Biochemist: A tryptophan sits on a helix of our target, triosephosphate isomerase, amid a patch rich in acidic residues.

The target sequence is: MKQIIVGNWKMNGLSADADALVDGLAAQLAALSPRADVVVCPPFTQLARLAPKLKQAGIKLGAQDCHKDKSGAHTGDISAPMLVDLGVEYVILGHSERRAEHHELDETVREKTVAAMAAGLTPIVCVGENDDQRSAGDSQATVGWQIEGSLPQGFRGIVAYEPIWAIGTGQAASQQDIADMAAFIRAELVRQFGDAGKTMQILYGGSVNERNVTDILPVEHVDGALVGNASLKADAFVPLVRAARAS

The starting minibinder, 68 residues long, is: MSEAEKREEMKERLIRRARKAGISPNELYKAVVTNPTLREAKKLLDASADNPEKAEAIIDYIVRRAKQ

Backbone model:
């Protein structure tokens, strides 16, 4: 099954750097045919500027968040229809950094997911346990409640598993930990959504890089990666796309 | 307190009560999602954030049933 590699730029990408990164991606990815699906998620400030160049390179455009409302008196927020207007196809929702730093609860993520789906975006909903929850043996309950609370009825989208304790550490979870959680997430998606849950993509996010990608992507039920730091340089990101299953 | 915050508080209370009864969070989760009666009880709990007496009764019920 074809895989997908999603580059989450987070709070990076001044215009000159963003242009150089996209130029590098376009040049290096041109040699990969067939290849896995590639999505990049720049900050809001770069979406409109980068959209034409990304489209020309066959790279899909994602956003890092959206508001639950279509429009209105929400100074500073960006709605899902505003993203669609720019040619955005994907949106990251419920990323651990937003859950922690912006107090996004499961219901908040669910409401954003409803809005994203209604506008025609593909949501990438993030779930994952922290170190205390992992150490206490509560990882599956934590992720299970996040799925139950964050995914609306009729959900169609992507789930990204991000063990918070592995994010930004340079070390991914073990293959066995990834396999156990991916199988659990698959079972939960099937339980909640039936046949649709069998084919929903599950991504691994948590220090994916060139050194570990060939151990991560072959794991059953792993359909790709949500990539942070390694997405900020073409030389670090393209090897991940090369390692991903192209068909 | 928003509706989302109230629901999160109810989940945390349920988990704490279950743990005191010797039920791990993983055991509680599995019991609730695999038992239709407990799934419906959890939905009622989520809808009962503004009624503390009802919320406590539902929590007690879920914990008792999950222990069986």
């Amino acid at each position: 099954m074809k895989q997908i590699i999603v580059g989450n730029w987070k709070m990076n990408g001044l215009s000159a750097d963003a242009d150089a990164l996209v130029d590098g991606l376009a040049a290096q990815l041109a040699a990969l045919s067939p290849r896995a699906d590639v999505v990049v998620c720049p900050p809001f400030t770069q979406l409109a500027r980068l959209a034409p160049k990304l489209k020309q390179a066959g790279i899909k455009l994602g956003a890092q968040d959206c508001h639950k409302d279509k429009s209105g008196a929400h100074t500073g927020d960006i709605s899902a229809p505003m993203l669609v207007d720019l040619g955005v196809e994907y949106v990251i929702l419920g990323h651990s950094e937003r859950r922690a730093e912006h107090h996004e609860l499961d219901e908040t993520v669910r409401e954003k997911t409803v809005a994203a789906m209604a506008a025609g975006l593909t949501p990438i909903v993030c779930v994952g346990e922290n170190d205390d929850q992992r150490s206490a043996g509560d990882s599956q309950a934590t992720v299970g409640w996040q799925i139950e609370g964050s995914l609306p009825q009729g959900f169609r989208g992507i789930v990204a598993y991000e063990p918070i304790w592995a994010i930004g550490t340079g070390q991914a979870a073990s293959q066995q930990d990834i396999a156990d959680m991916a199988a659990f997430i698959r079972a939960e998606l099937v339980r909640q959504f039936g046949d649709a849950g069998k084919t929903m993509q599950i991504l691994y996010g948590g220090s994916v890089n060139e050194r570990n990608v060939t151990d991560i992507l072959p794991v059953e039920h792993v359909d790709g990666a949500l990539v942070g730091n390694a997405s900020l340089k073409a030389d670090a990101f393209v090897p991940l796309v090369r390692a991903a299953r192209a068909s | 307190m928003s509706e989302a915050e109230k629901r999160e508080e109810m989940k945390e209370r349920l988990i704490r009560r279950a743990r005191k009864a010797g039920i791990s969070p993983n055991e509680l989760y599995k019991a609730v999602v695999t038992n239709p009666t407990l799934r419906e009880a959890k939905k009622l709990l989520d809808a009962s954030a503004d009624n503390p007496e009802k919320a406590e009764a539902i929590i007690d019920y879920i914990v008792r049933r999950a222990k069986q």

Structural biologist: All structures and binding effects here are computed, and none is measured. Substitutions are always in the binder, and each trial is compared with the best design so far, the reference.

Biochemist: What happens with Glu5→Pro + Arg7→Gly + Tyr29→Asp?

Structural biologist: Glu5 touches target Leu105, and Arg7 forms a salt bridge with target Glu107. Tyr29, on binder helix 2, lies against the target's Ala141, Gly144, Trp145, Phe184 and Glu188, hydrogen bonding to Glu188 and the Gly144 backbone. The variant badly underperforms in silico, with no reliable pose. Helix disruption, a lost salt bridge and acid near Glu188 could all contribute.

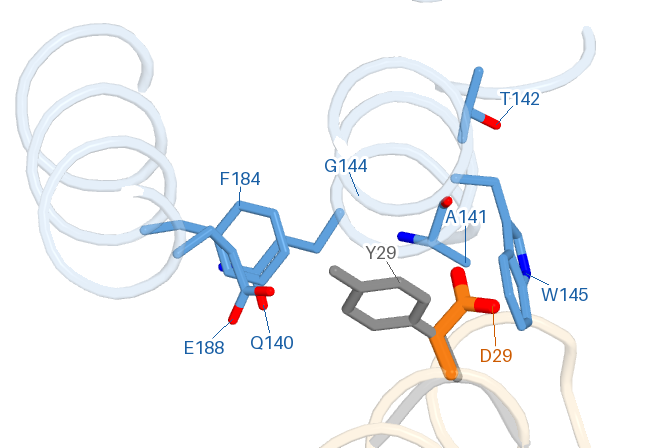
Tyr29→Asp is overlaid on the earlier pose, with the old side chain gray, the new orange, and target residues including Trp145 and Glu188 blue. These views use one predicted model apiece and draw its polar contacts as dashes; the discussion ignores those that don't recur across predictions.

Biochemist: And Tyr29→Ile alone?

Structural biologist: That replaces the same ring and hydroxyl. Predicted binding is greatly reduced, and the binder's placement becomes uncertain. Hydrophobicity alone seems insufficient here.

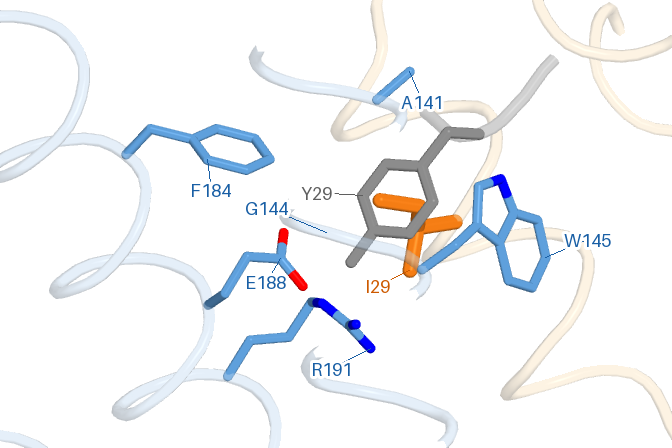
Tyr29→Ile is shown near target Trp145, Phe184 and Glu188.

Biochemist: What about Lys11→Trp + Tyr29→Val?

Structural biologist: Lys11, on helix 1, touches target Trp145, as Tyr29 does. This is expected to be a much weaker binder, and no convincing pose emerges. Losing tyrosine may suffice to explain it, though the substitutions are not separated.

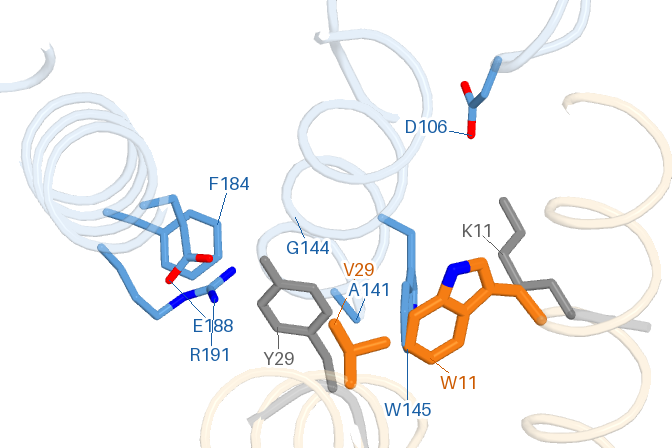
Tyr29→Val + Lys11→Trp is overlaid on the earlier pose near target Asp106, Trp145 and Phe184.

Biochemist: How does Ser48→Asn fare?

Structural biologist: Ser48, on helix 3, makes no consistent target contact. Predicted binding is improved, and this becomes the reference. Asparagine makes none either, so contacts do not explain the gain.

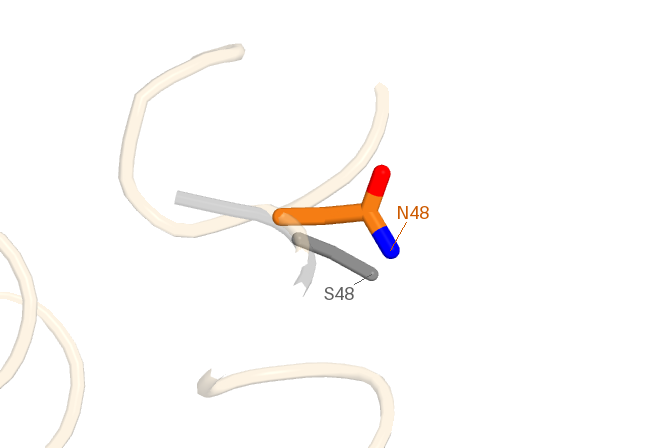
Ser48→Asn is shown with no target residue nearby.

Biochemist: And Glu9→Leu?

Structural biologist: Glu9, on helix 1, is also off the interface. The variant underperforms in silico and is dropped. Leucine stays clear of the target, while binder Ala4 gains contact with target Leu105; neither explains the loss.

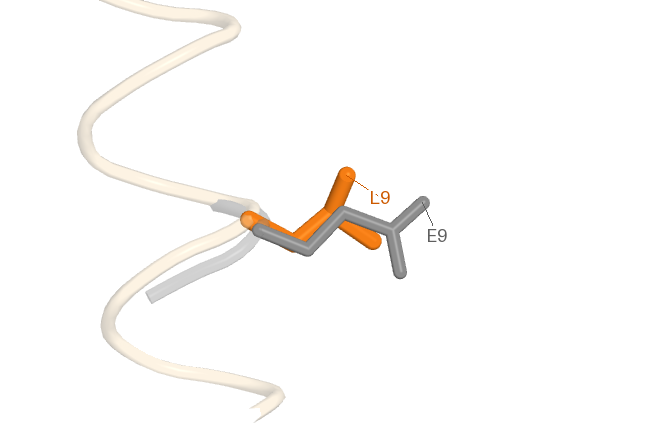
Glu9→Leu appears without target neighbors.

Biochemist: What comes of Glu8→Gln + Ile15→Leu?

Structural biologist: On helix 1, Glu8 sits near the similarly charged target Asp106, and Ile15 grazes target Trp145. Predicted binding is sharply reduced. Gln8 rests against target Leu105 and Leu15 still grazes Trp145, leaving the cause unclear.

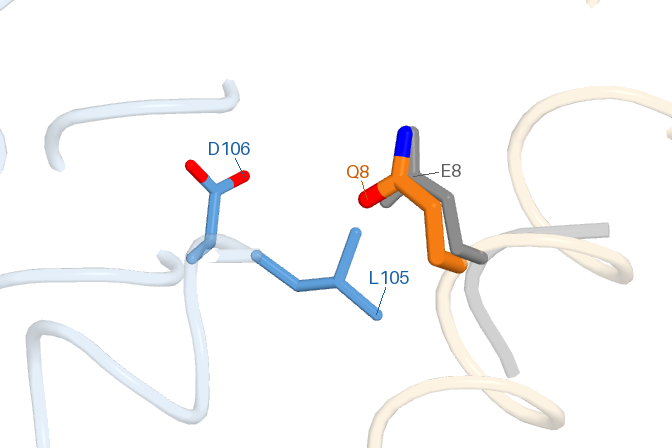
Glu8→Gln is shown beside target Leu105 and Asp106.

Biochemist: And Lys11→Arg + Arg19→Lys + Tyr29→Leu?

Structural biologist: In this reference, Lys11 touches target Trp145 and pairs with target Asp106. Arg19, on helix 1, pairs with target Asp138, and Tyr29 keeps its contacts. The variant underperforms heavily in silico, without a dependable pose. Tyrosine loss is again the likeliest cause.

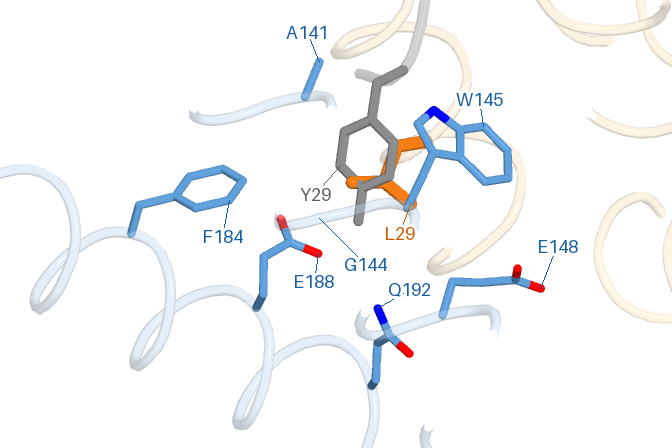
Tyr29→Leu appears near target Trp145, Phe184 and Glu188.

Biochemist: What about Ala18→Gly + Pro25→Ala + Asp50→Ser?

Structural biologist: Pro25, on helix 2, rests against target Asp138; Ala18 on helix 1 and Asp50 in a loop lack lasting contacts. The combination outperforms the reference in silico, and all three are kept. Ala25 still touches Asp138. The backbone may settle more favorably, but no single substitution can take credit.

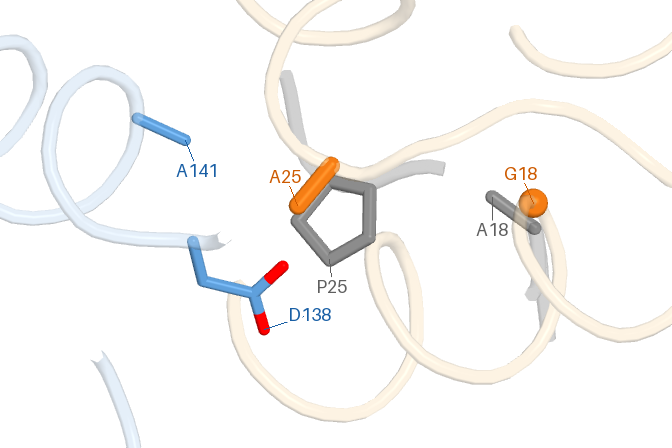
Pro25→Ala + Ala18→Gly is shown with target Asp138 and Ala141.

Biochemist: How about Ala4→Ile + Ile15→Phe + Tyr29→Trp?

Structural biologist: Ala4, on helix 1, touches target Glu107, Ile15 skims target Trp145, and Tyr29 sits as before. A far weaker binder is expected. Ile4 meets target His103 and Leu105, and Phe15 meets target Asp138, Ala141 and Trp145. Trp29 keeps tyrosine's packing partners and the Glu188 hydrogen bond but loses the bond to Gly144.

The binder also shifts. Its Glu3 reaches Leu105 and its Glu8 leaves Asp106 to bond with target Gln133, while its Asn26 loses a hydrogen bond to the target's Gly137 backbone. The added bulk may pull it out of register despite the new contacts.

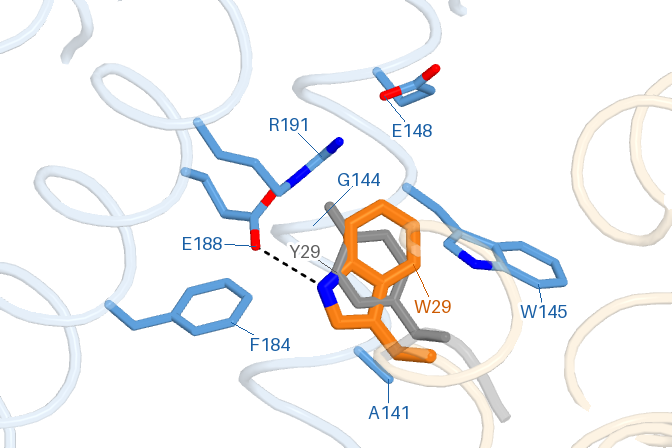
Tyr29→Trp is shown among target Gly144, Trp145, Phe184 and Glu188.

Biochemist: And Arg19→Lys by itself?

Structural biologist: Arg19 makes the salt bridge to target Asp138. Predicted binding is improved, so lysine joins the reference. The bridge persists, and perhaps the shorter side chain suits the spacing better.

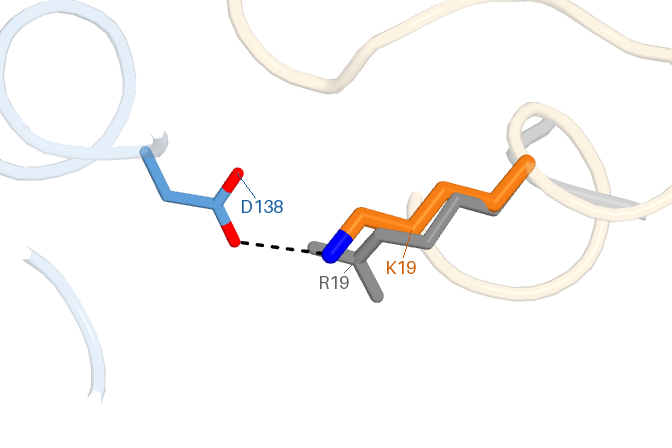
Arg19→Lys appears beside target Asp138.

Biochemist: What does Ile23→Val do?

Structural biologist: Ile23 is a loop residue with no regular target partner. Predicted binding is essentially unchanged, and isoleucine stays. Valine has no partner either, so the missing carbon probably matters little.

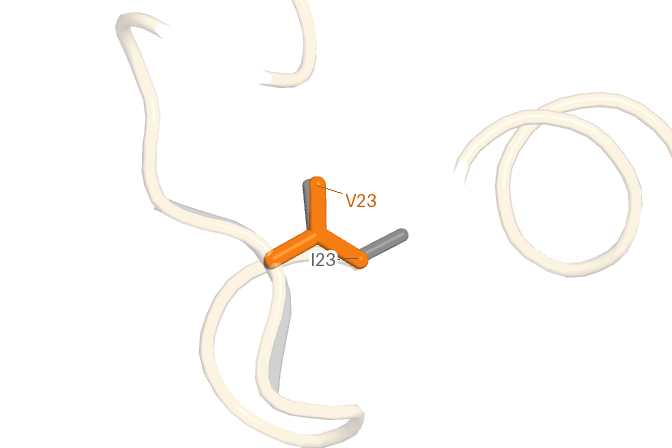
Ile23→Val is shown with no target residue in range.

Biochemist: And Glu8→Gln alone?

Structural biologist: Glu8 still faces the negative charge of target Asp106. The variant roughly ties in silico and is not kept. Gln8 only brushes Asp106, so removing that repulsion seems to offer little. This points toward Ile15→Leu, or the pairing, in the earlier loss, although the reference has since changed.

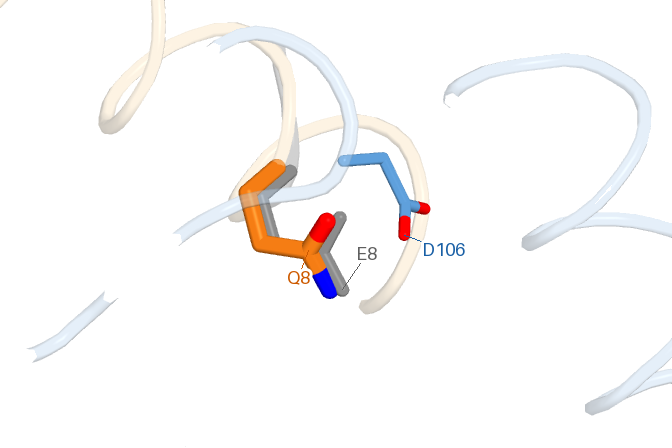
Glu8→Gln appears next to target Asp106.

Biochemist: What about Glu5→Lys?

Structural biologist: Glu5, on helix 1, now only skims target Leu105. Predicted binding is about the same, and the reference stands. Lysine skims it too, suggesting this peripheral position tolerates either charge.

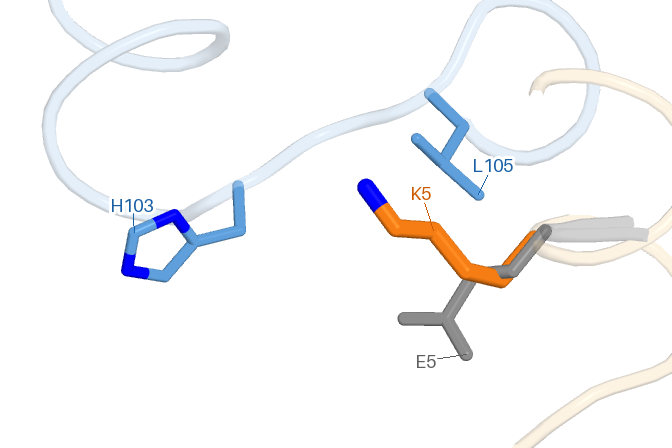
Glu5→Lys is shown near target His103 and Leu105.

Biochemist: And Val33→Lys?

Structural biologist: Val33, on helix 2, nestles against target Glu148 and Arg191. The variant underperforms by a wide margin in silico. Lysine forms a salt bridge with Glu148 and touches target Trp145 and Arg191, but brings its positive charge close to that arginine. Repulsion and the cost of shedding water probably outweigh the bridge.

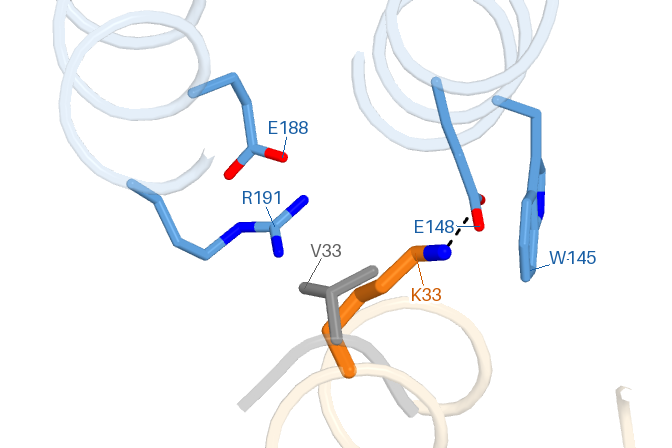
Val33→Lys appears among target Trp145, Glu148 and Arg191.

Biochemist: How does Asn26→Gln do?

Structural biologist: Asn26, on helix 2, hydrogen bonds to the target backbone at Gly137 and Ala141. The variant is expected to be a weaker binder. Glutamine keeps the Ala141 bond but trades Gly137 for target Gln140, so its extra length probably fits that backbone less well.

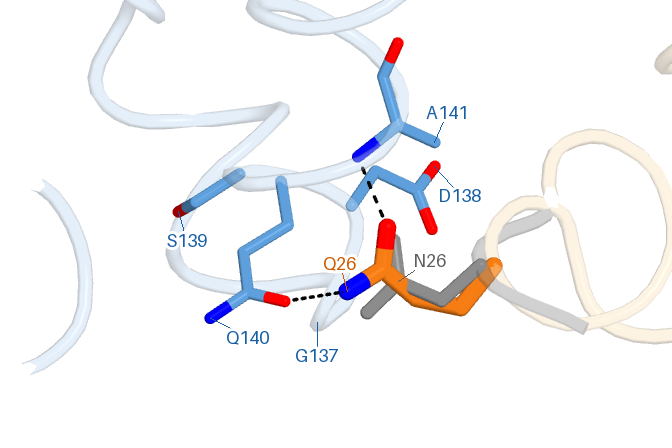
Asn26→Gln is shown with target Gly137, Gln140 and Ala141.

Biochemist: What about Glu8→Gln + Lys11→Leu?

Structural biologist: Glu8 is near target Asp106, and Lys11 lies against target Trp145. The pair outperforms the reference in silico and is carried forward. Gln8 brushes Asp106, and Leu11 rests on Trp145. Since Glu8→Gln alone is neutral, leucine probably supplies the gain, perhaps with glutamine's help, by giving the indole ring a nonpolar neighbor.

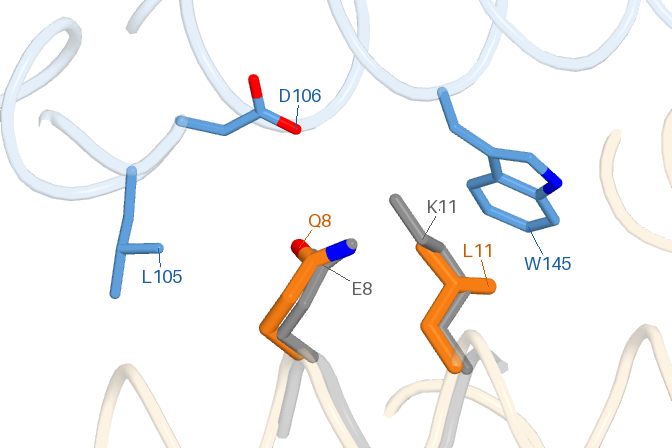
Lys11→Leu + Glu8→Gln appears with target Leu105, Asp106 and Trp145.

Biochemist: And Lys19→Leu?

Structural biologist: Lys19 pairs with target Asp138. Predicted binding is reduced, so lysine stays. Leucine makes no lasting target contact, suggesting the salt bridge is useful.

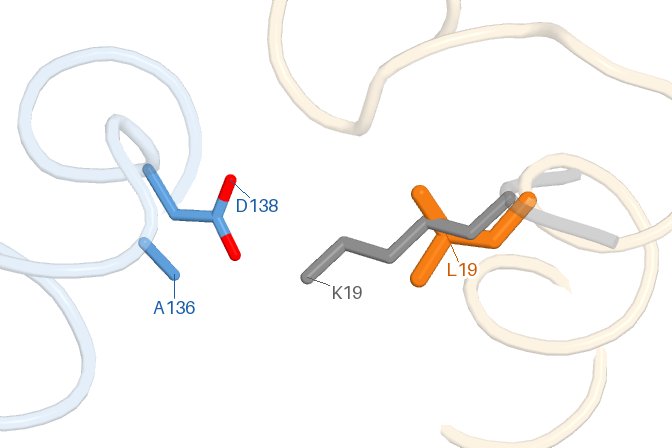
Lys19→Leu is shown near target Ala136 and Asp138.

Biochemist: Which design is best overall?

Structural biologist: The one carrying Glu8→Gln + Lys11→Leu + Ala18→Gly + Arg19→Lys + Pro25→Ala + Ser48→Asn + Asp50→Ser. It far outperforms the start in silico, with a confidently predicted interface.

Its sequence is: MSEAEKRQEMLERLIRRGKKAGISANELYKAVVTNPTLREAKKLLDANASNPEKAEAIIDYIVRRAKQ

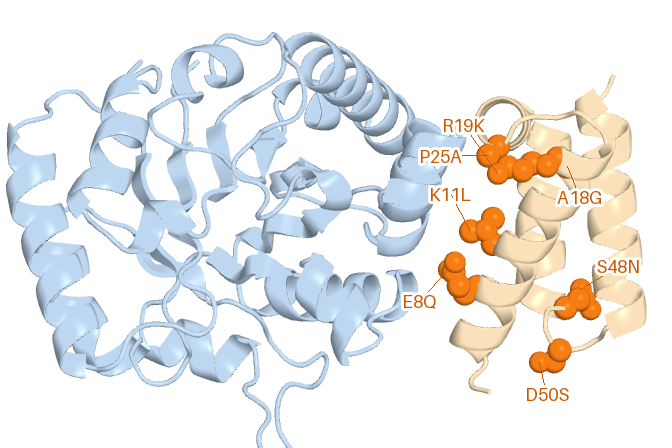
The whole complex shows the target in pale blue and the binder in pale orange, with substituted side chains as orange spheres.

Biochemist: So what does this target want from a binder?

Structural biologist: The predictions favor tyrosine at binder position 29, with its ring against target Trp145 and Phe184 and hydrogen bonds to Glu188 and the Gly144 backbone. Every variant replacing it fares far worse, though only isoleucine is tried alone. Binder Leu11, Val32 and Lys42 also surround Trp145, with nonpolar leucine apparently preferred over lysine at 11.

Around that center, they favor a short amide at 26 for the target backbone, compact uncharged valine at 33, and a positive residue at 19, preferably lysine, for target Asp138. Binder Arg7 keeps its bridge to target Glu107, though its contribution is never isolated. They disfavor lysine beside target Arg191, a longer amide at 26, and enlarging positions 4, 15 and 29 together.